The target was a DUF1795 domain-containing protein from the Polyangiaceae family of bacteria. The site of interest took in the edge and face of a beta sheet, along with a neighboring helix and loops.

Target sequence: MSIYYMNEAAFDLPEGFVDRTVNYLEGRSPQGTPVALLVQREPFPEGKTLRQATTAHVNDAKKRLRAYTVLFEREVQVSEVPAIDLGVRWRDEKGMVYTRQVHLVLDRTHTIVAGETPFEEREYCDTYVDHVLASLRLRD

The starting design was a 64-residue minibinder: MRRRRRSLTITLFDDGGKLYAYVRAGGKSVVVEAEAADISDPVDVFRFIRKVIADNEDLKRLFQ

All structures and outcomes described here came from computer predictions, and none was measured in an experiment.

In the starting model, the binder's first strand paired with the target's sheet, its R6, L8 and I10 making backbone hydrogen bonds to target E26, Y24 and V22. The binder's second helix lay across the face of that sheet, against target residues including L38, W90 and A114. Every swap below was made in the binder.

## Positions 7 and 45

The first design combined S to I at position 7 with V to A at position 45. Set against the start, its predicted binding was inferior. On the first strand, isoleucine rested against target L25 just as serine had. In the second helix, V45 had leaned on target L38, whereas alanine only grazed L38 and Q40. Losing that hydrophobic contact may have hurt, but the two effects could not be separated. Neither swap was kept.

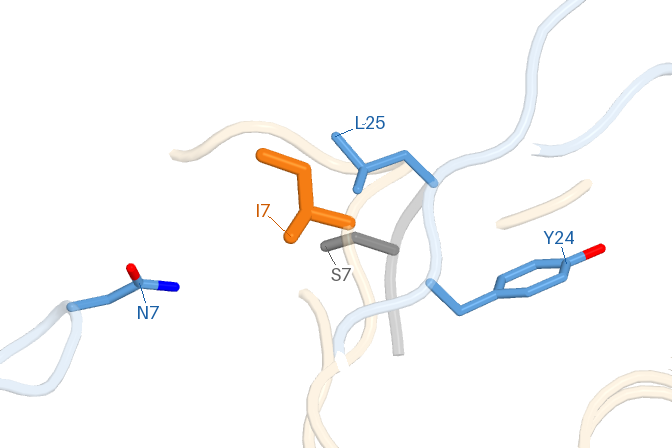
S to I at position 7 near target N7, Y24 and L25, with the old side chain in gray, the new one in orange and target residues in blue. Only one of the repeated predictions is pictured each time, with dashes for its possible hydrogen bonds; the discussion ignores those that don't recur across predictions.

## Positions 6 and 47

A design carrying R to Y at position 6 and R to A at position 47 underperformed the start in modelled binding. Binder R6, in the loop before the first strand, had made a backbone hydrogen bond with target E26, while helical R47 had lain against target W90. Neither replacement held a steady contact. Removing the positive charge beside target R28 apparently did not make up for the losses, and both swaps were dropped.

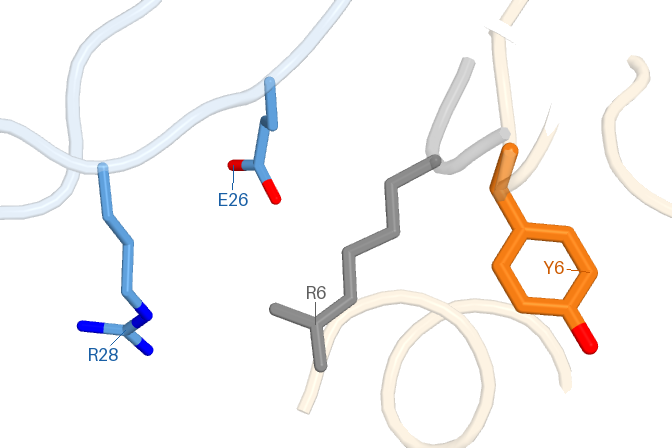
R to Y at position 6, with target E26 and R28.

## Position 8

With L to F at position 8, the binder was predicted to bind less tightly than the start. This strand residue kept both its backbone hydrogen bond and its side-chain contact with target Y24, but binder F63 lost touch with that tyrosine. The bulkier ring may have crowded out its neighbor. Leucine stayed.

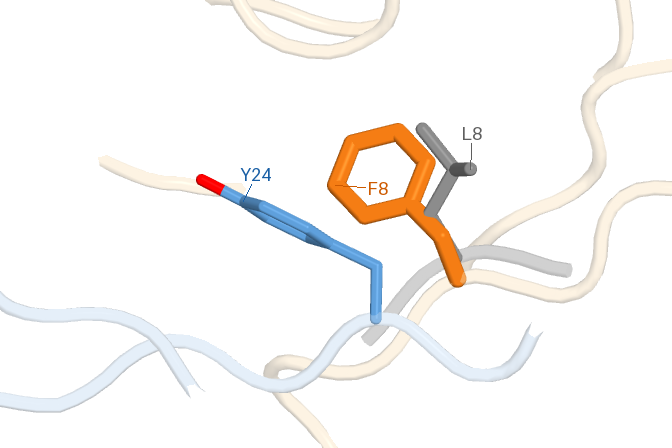
L to F at position 8, beside target Y24.

## Threonine at position 7

Bearing S to T at position 7, the binder was expected to bind less strongly. Serine had sat against target L25, while threonine only brushed Y24 and L25. Threonine generally suits strands, but its branched side chain may have fitted this spot less well. The start remained the best design so far.

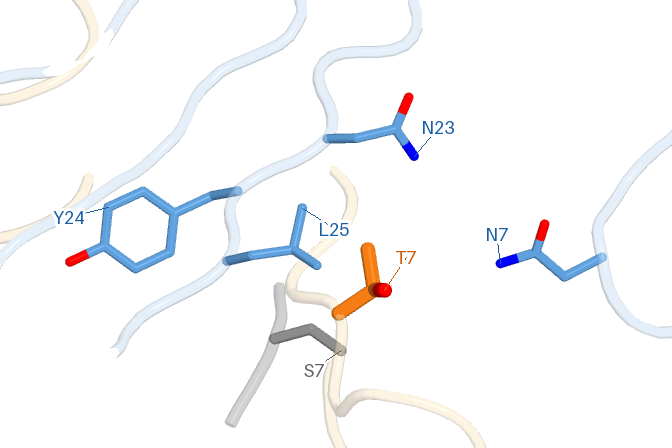
S to T at position 7, with target N7, N23, Y24 and L25.

## Position 19

Swapping L to G at position 19 hindered predicted binding. This leucine, on the binder's second strand, had made only glancing contact with target R20. Glycine made no steady contact, and binder F46 picked up target T99. These small shifts did not explain the result, though glycine's flexibility may have destabilized the binder's own sheet. The swap was discarded.

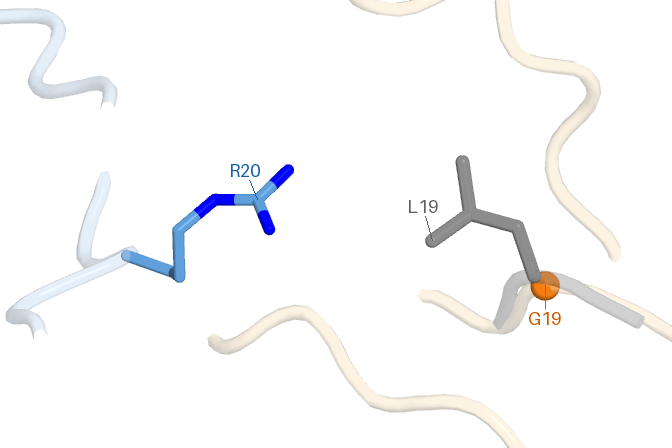
L to G at position 19, near target R20.

## Positions 49 and 63

With I to W at position 49 and F to N at position 63, computed affinity went sharply down. Binder I49, in the second helix, had touched target Y24, and F63, in the third, had covered Y24 and E26. The new design could not be placed reliably on the target, so its contacts were unknown. Enlarging one side chain while making the other small and polar plausibly disrupted the hydrophobic cluster around target Y24. The start was retained.

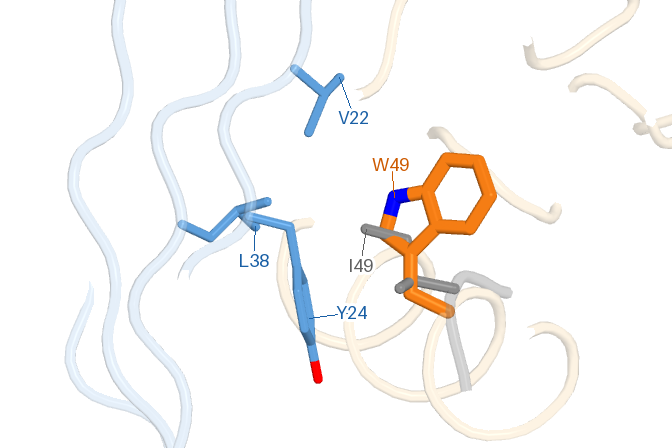
I to W at position 49, with target V22, Y24 and L38.

## Positions 40 and 44

Next came S to N at position 40 with D to Q at position 44, and predicted binding was inferior to that of the start. In the first helix, asparagine preserved serine's hydrogen bonds to target Q40 and D60 and added a backbone bond to H57. In the second, neutral glutamine gave up the salt bridge to target R64. Binder D41 also lost its hydrogen bonds to target H57 and Q101, and binder P42 slipped off target Q40. This polar network seemed to lose more than it gained, and the pair was dropped.

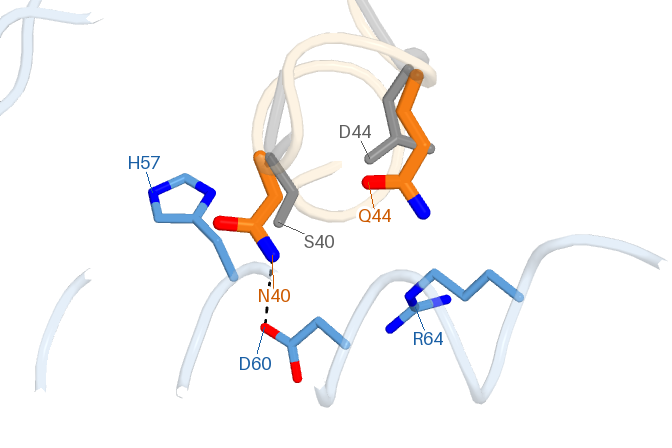
S to N at position 40 and D to Q at position 44, with target H57, D60 and R64.

## Position 39

The design carrying I to F at position 39 outperformed the start in modelled binding. Isoleucine, in the first helix, had scarcely reached target Q40. Phenylalanine settled against target V22, and its backbone formed a hydrogen bond to Q40. Nearby, binder S40 gained a bond to target R64, binder D41 traded target H57 for Y68, and binder P42 lost contact with target Q40. The larger ring probably covered hydrophobic surface that isoleucine could not reach. This became the best design so far, and F39 was carried forward.

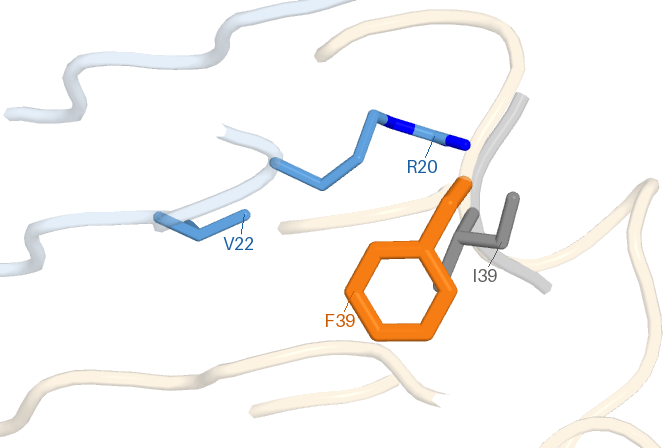
I to F at position 39, with target R20 and V22.

## Isoleucine at position 7

With S to I at position 7 as its only new swap, the binder was predicted to bind less tightly than the best design so far. Either side chain met target L25, and binder R6 gained contact with target E26, so the contacts offered no clear explanation. Like threonine, isoleucine branches close to the backbone, a shape that may have been awkward here. Serine stayed.

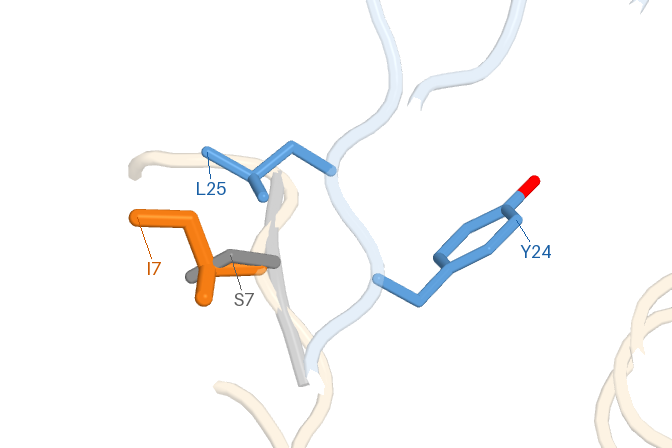
S to I at position 7, beside target Y24 and L25.

## Positions 7 and 8

Bearing S to A at position 7 and L to F at position 8, the binder was expected to bind far less strongly. Alanine lost target L25 and only skimmed Y24, while phenylalanine kept leucine's contacts with Y24. Binder R6 lost its backbone hydrogen bond to target E26, suggesting that the strand pairing had frayed at one end. Farther away, binder D41 switched from target Y68 back to H57. Neither swap was carried forward.

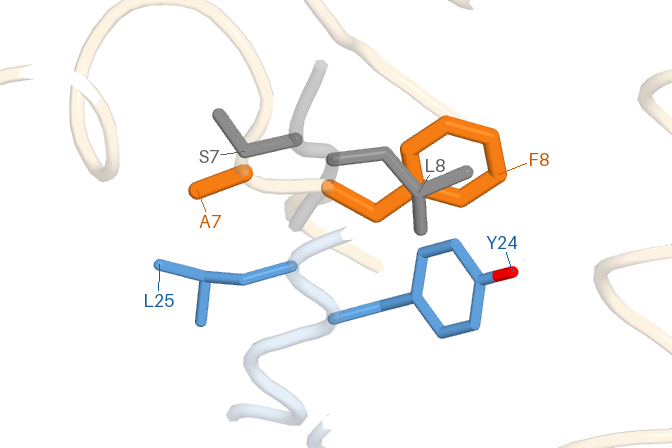
S to A at position 7 and L to F at position 8, with target Y24 and L25.

## Positions 12 and 63

Together, L to Y at position 12 and F to L at position 63 greatly hindered predicted binding. On the first strand, tyrosine lay against target R20 as leucine had. In the third helix, the new leucine lost phenylalanine's contact with target Y24 and hardly reached E26. The missing aromatic ring was a plausible cause, although the tyrosine could also have contributed. Both swaps were set aside.

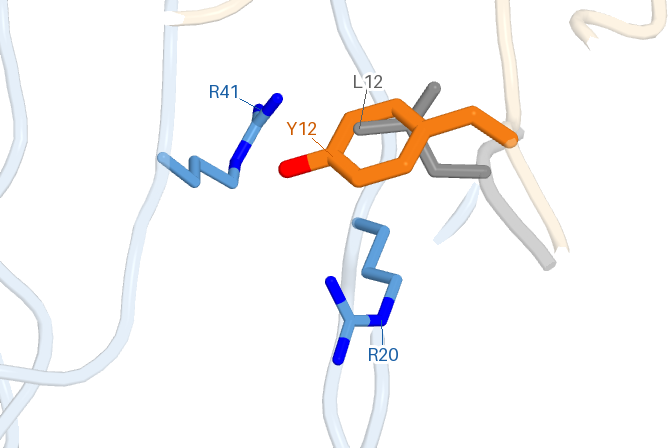
L to Y at position 12, with target R20 and R41.

## Positions 7 and 14

With S to D at position 7 and D to G at position 14, computed affinity fell steeply. Aspartate still touched target L25. Binder D14 had formed a salt bridge with target R20 at the start, but had no steady contact in the best design so far, and neither did glycine. The contacts therefore left the drop unexplained, though both new residues are poor strand formers and may have weakened the first strand. The pair was rejected.

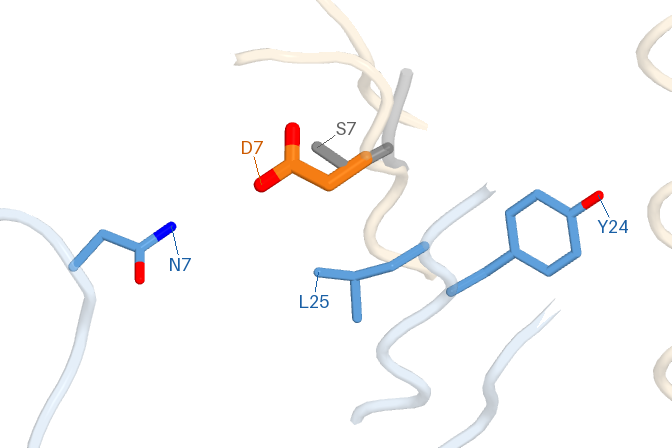
S to D at position 7, with target N7, Y24 and L25.

## Aspartate at 43 and glutamate at 46

A design with V to D at position 43 and F to E at position 46 was far inferior to the best design so far in predicted binding. Both positions lay in the second helix. Aspartate kept valine's contacts with target L65, W90 and T99 and added hydrogen bonds to the latter two. Binder F46 had spread across target Y24, A36, L37, L38, T99, A114, G115 and E116, but glutamate retained only E116.

Both new negative charges sat close to that acidic target residue. Repulsion and the cost of burying charge on a largely hydrophobic surface probably outweighed the gains, which included salt bridges from binder R6 and D14 to target E26 and R20. Neither swap was kept.

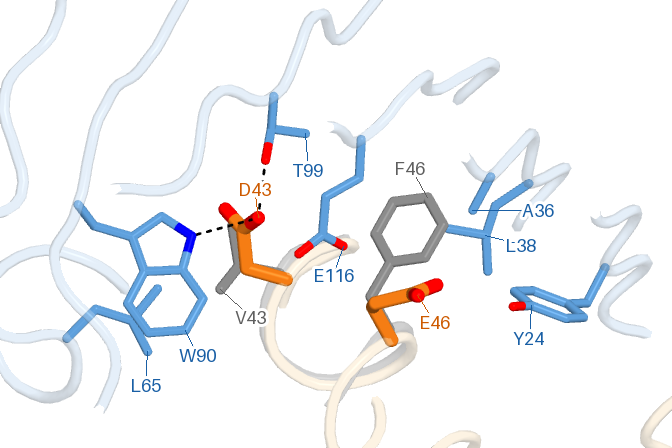
V to D at position 43 and F to E at position 46, with target residues including L38, L65, W90, T99 and E116.

## Position 46

Swapping F to M at position 46 gave a design that roughly matched the best design so far in modelled binding. Methionine covered a smaller patch, made up of target A36, L38, A114 and E116, while binder I10 gained contact with target V22. A flexible hydrophobic side chain could apparently stand in for the ring. With no clear gain, phenylalanine stayed.

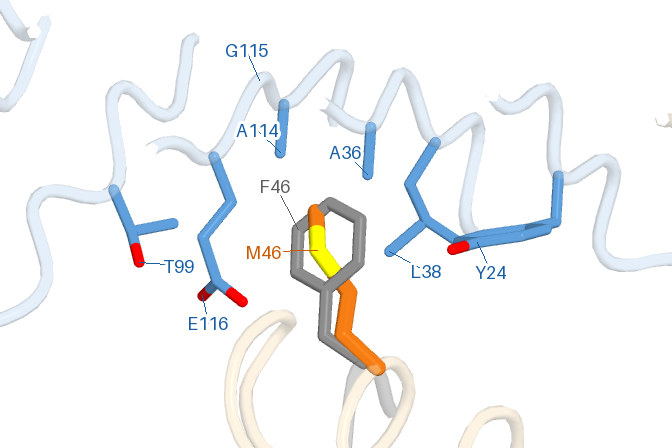
F to M at position 46, with target residues including Y24, A36, L38, A114 and E116.

## Position 47

With R to A at position 47, the binder was predicted to bind about as tightly as the best design so far. Alanine gave up the contact with target W90. Elsewhere, hydrogen bonds to target R64 and Y68 disappeared, while contacts with target V22 and Q40 appeared. The arginine seemed dispensable, hinting that position 6 was behind the earlier loss when both were swapped, although that design lacked F39. Alanine was not adopted.

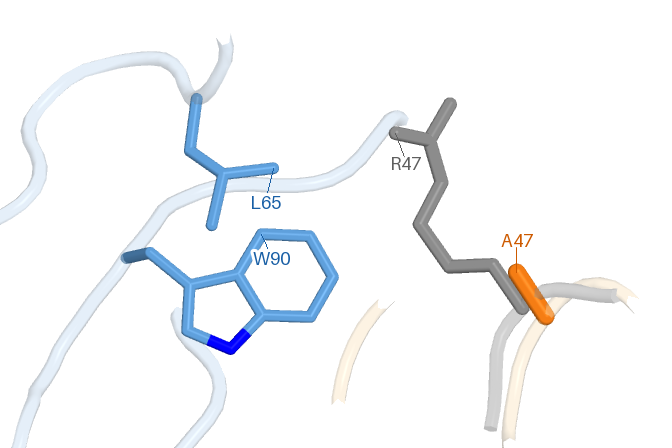
R to A at position 47, with target L65 and W90.

## Isoleucine at 43 and methionine at 46

Bearing V to I at position 43 and F to M at position 46, the binder was expected to bind more strongly. Isoleucine kept valine's contacts with target L65, W90 and T99 and also reached Y68. Methionine lay against target Y24, L38 and E116. Binder D41 and P42 regained target H57 and Q40, respectively, although binder S40 lost its hydrogen bonds to target Q40, D60 and R64.

Because methionine alone had made little difference, the gain likely came from isoleucine filling its pocket more fully, at least with methionine alongside it. Both swaps joined F39 in the new best design so far.

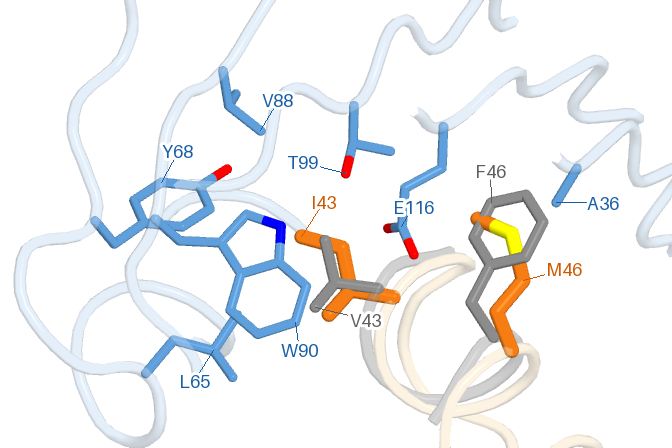
V to I at position 43 and F to M at position 46, with target residues including L65, Y68, W90, T99 and E116.

## Positions 42 and 43

With P to A at position 42 and I to V at position 43, computed affinity went down. Proline, at the start of the second helix, had nestled among target Q40, Q101, I112 and A114. Alanine kept Q101 and made a backbone hydrogen bond to Q40, while valine no longer reached target Y68. Binder M46 also shifted from target Y24 to A114. The smaller side chains probably filled the interface less well, though neither could be singled out. Both swaps were dropped.

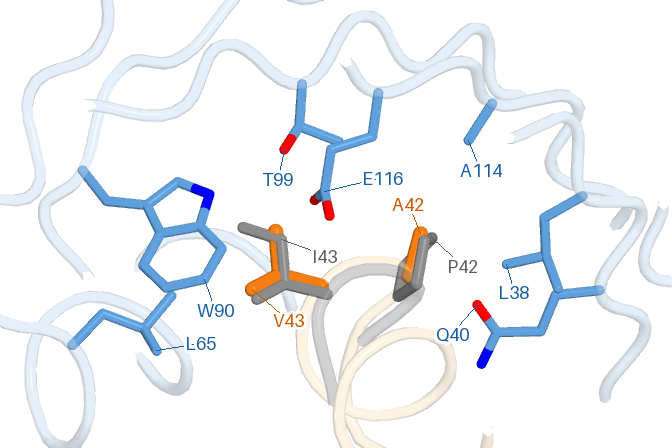
P to A at position 42 and I to V at position 43, with target residues including Q40, L65, W90, T99 and A114.

## The resulting binder

The best design overall carried I to F at position 39, V to I at position 43 and F to M at position 46. It was predicted to bind far better than the start, and its interface was modelled with confidence.

Final sequence: MRRRRRSLTITLFDDGGKLYAYVRAGGKSVVVEAEAADFSDPIDVMRFIRKVIADNEDLKRLFQ

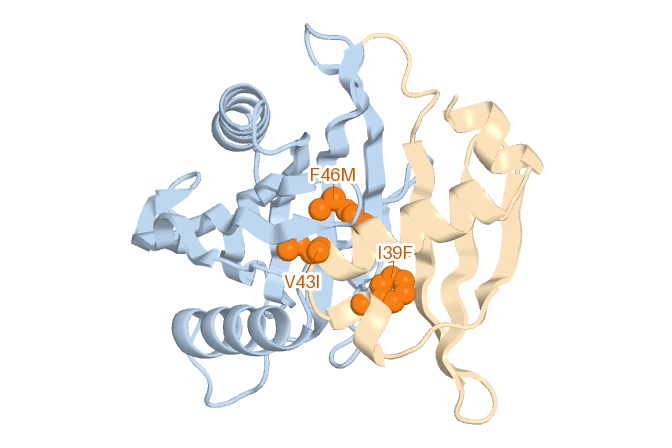
The whole final complex, with the target in pale blue, the binder in pale orange and the side chains that differ from the start as orange spheres.

## What this target wants

The predictions favored a binder that paired a strand with the edge of the target's sheet and laid a hydrophobic helix across its face. Along the strand, binder R6, L8 and I10 supplied the backbone hydrogen bonds. Serine did better than threonine or isoleucine at position 7, and leucine better than phenylalanine at 8. Binder L8, I49 and F63 gathered around target Y24, and every design that altered them fared worse, though 49 and 63 were changed only in paired swaps.

Across the face, the models favored an aromatic ring at binder position 39 against target V22, proline at 42, and isoleucine at 43 reaching toward target Y68. Position 46 accepted a sizeable hydrophobic side chain, either phenylalanine or methionine, and 47 tolerated alanine. Around this core, the best design kept hydrogen bonds from binder D41 to target H57 and Q101, and salt bridges from binder D44 and R50 to target R64 and E116.

The predictions argued against placing acidic residues at 43 and 46 together, putting glycine in the binder's strands, or trimming the hydrophobic side chains of its second helix to smaller ones at 42, 43 and 45, although that last lesson rested on paired swaps.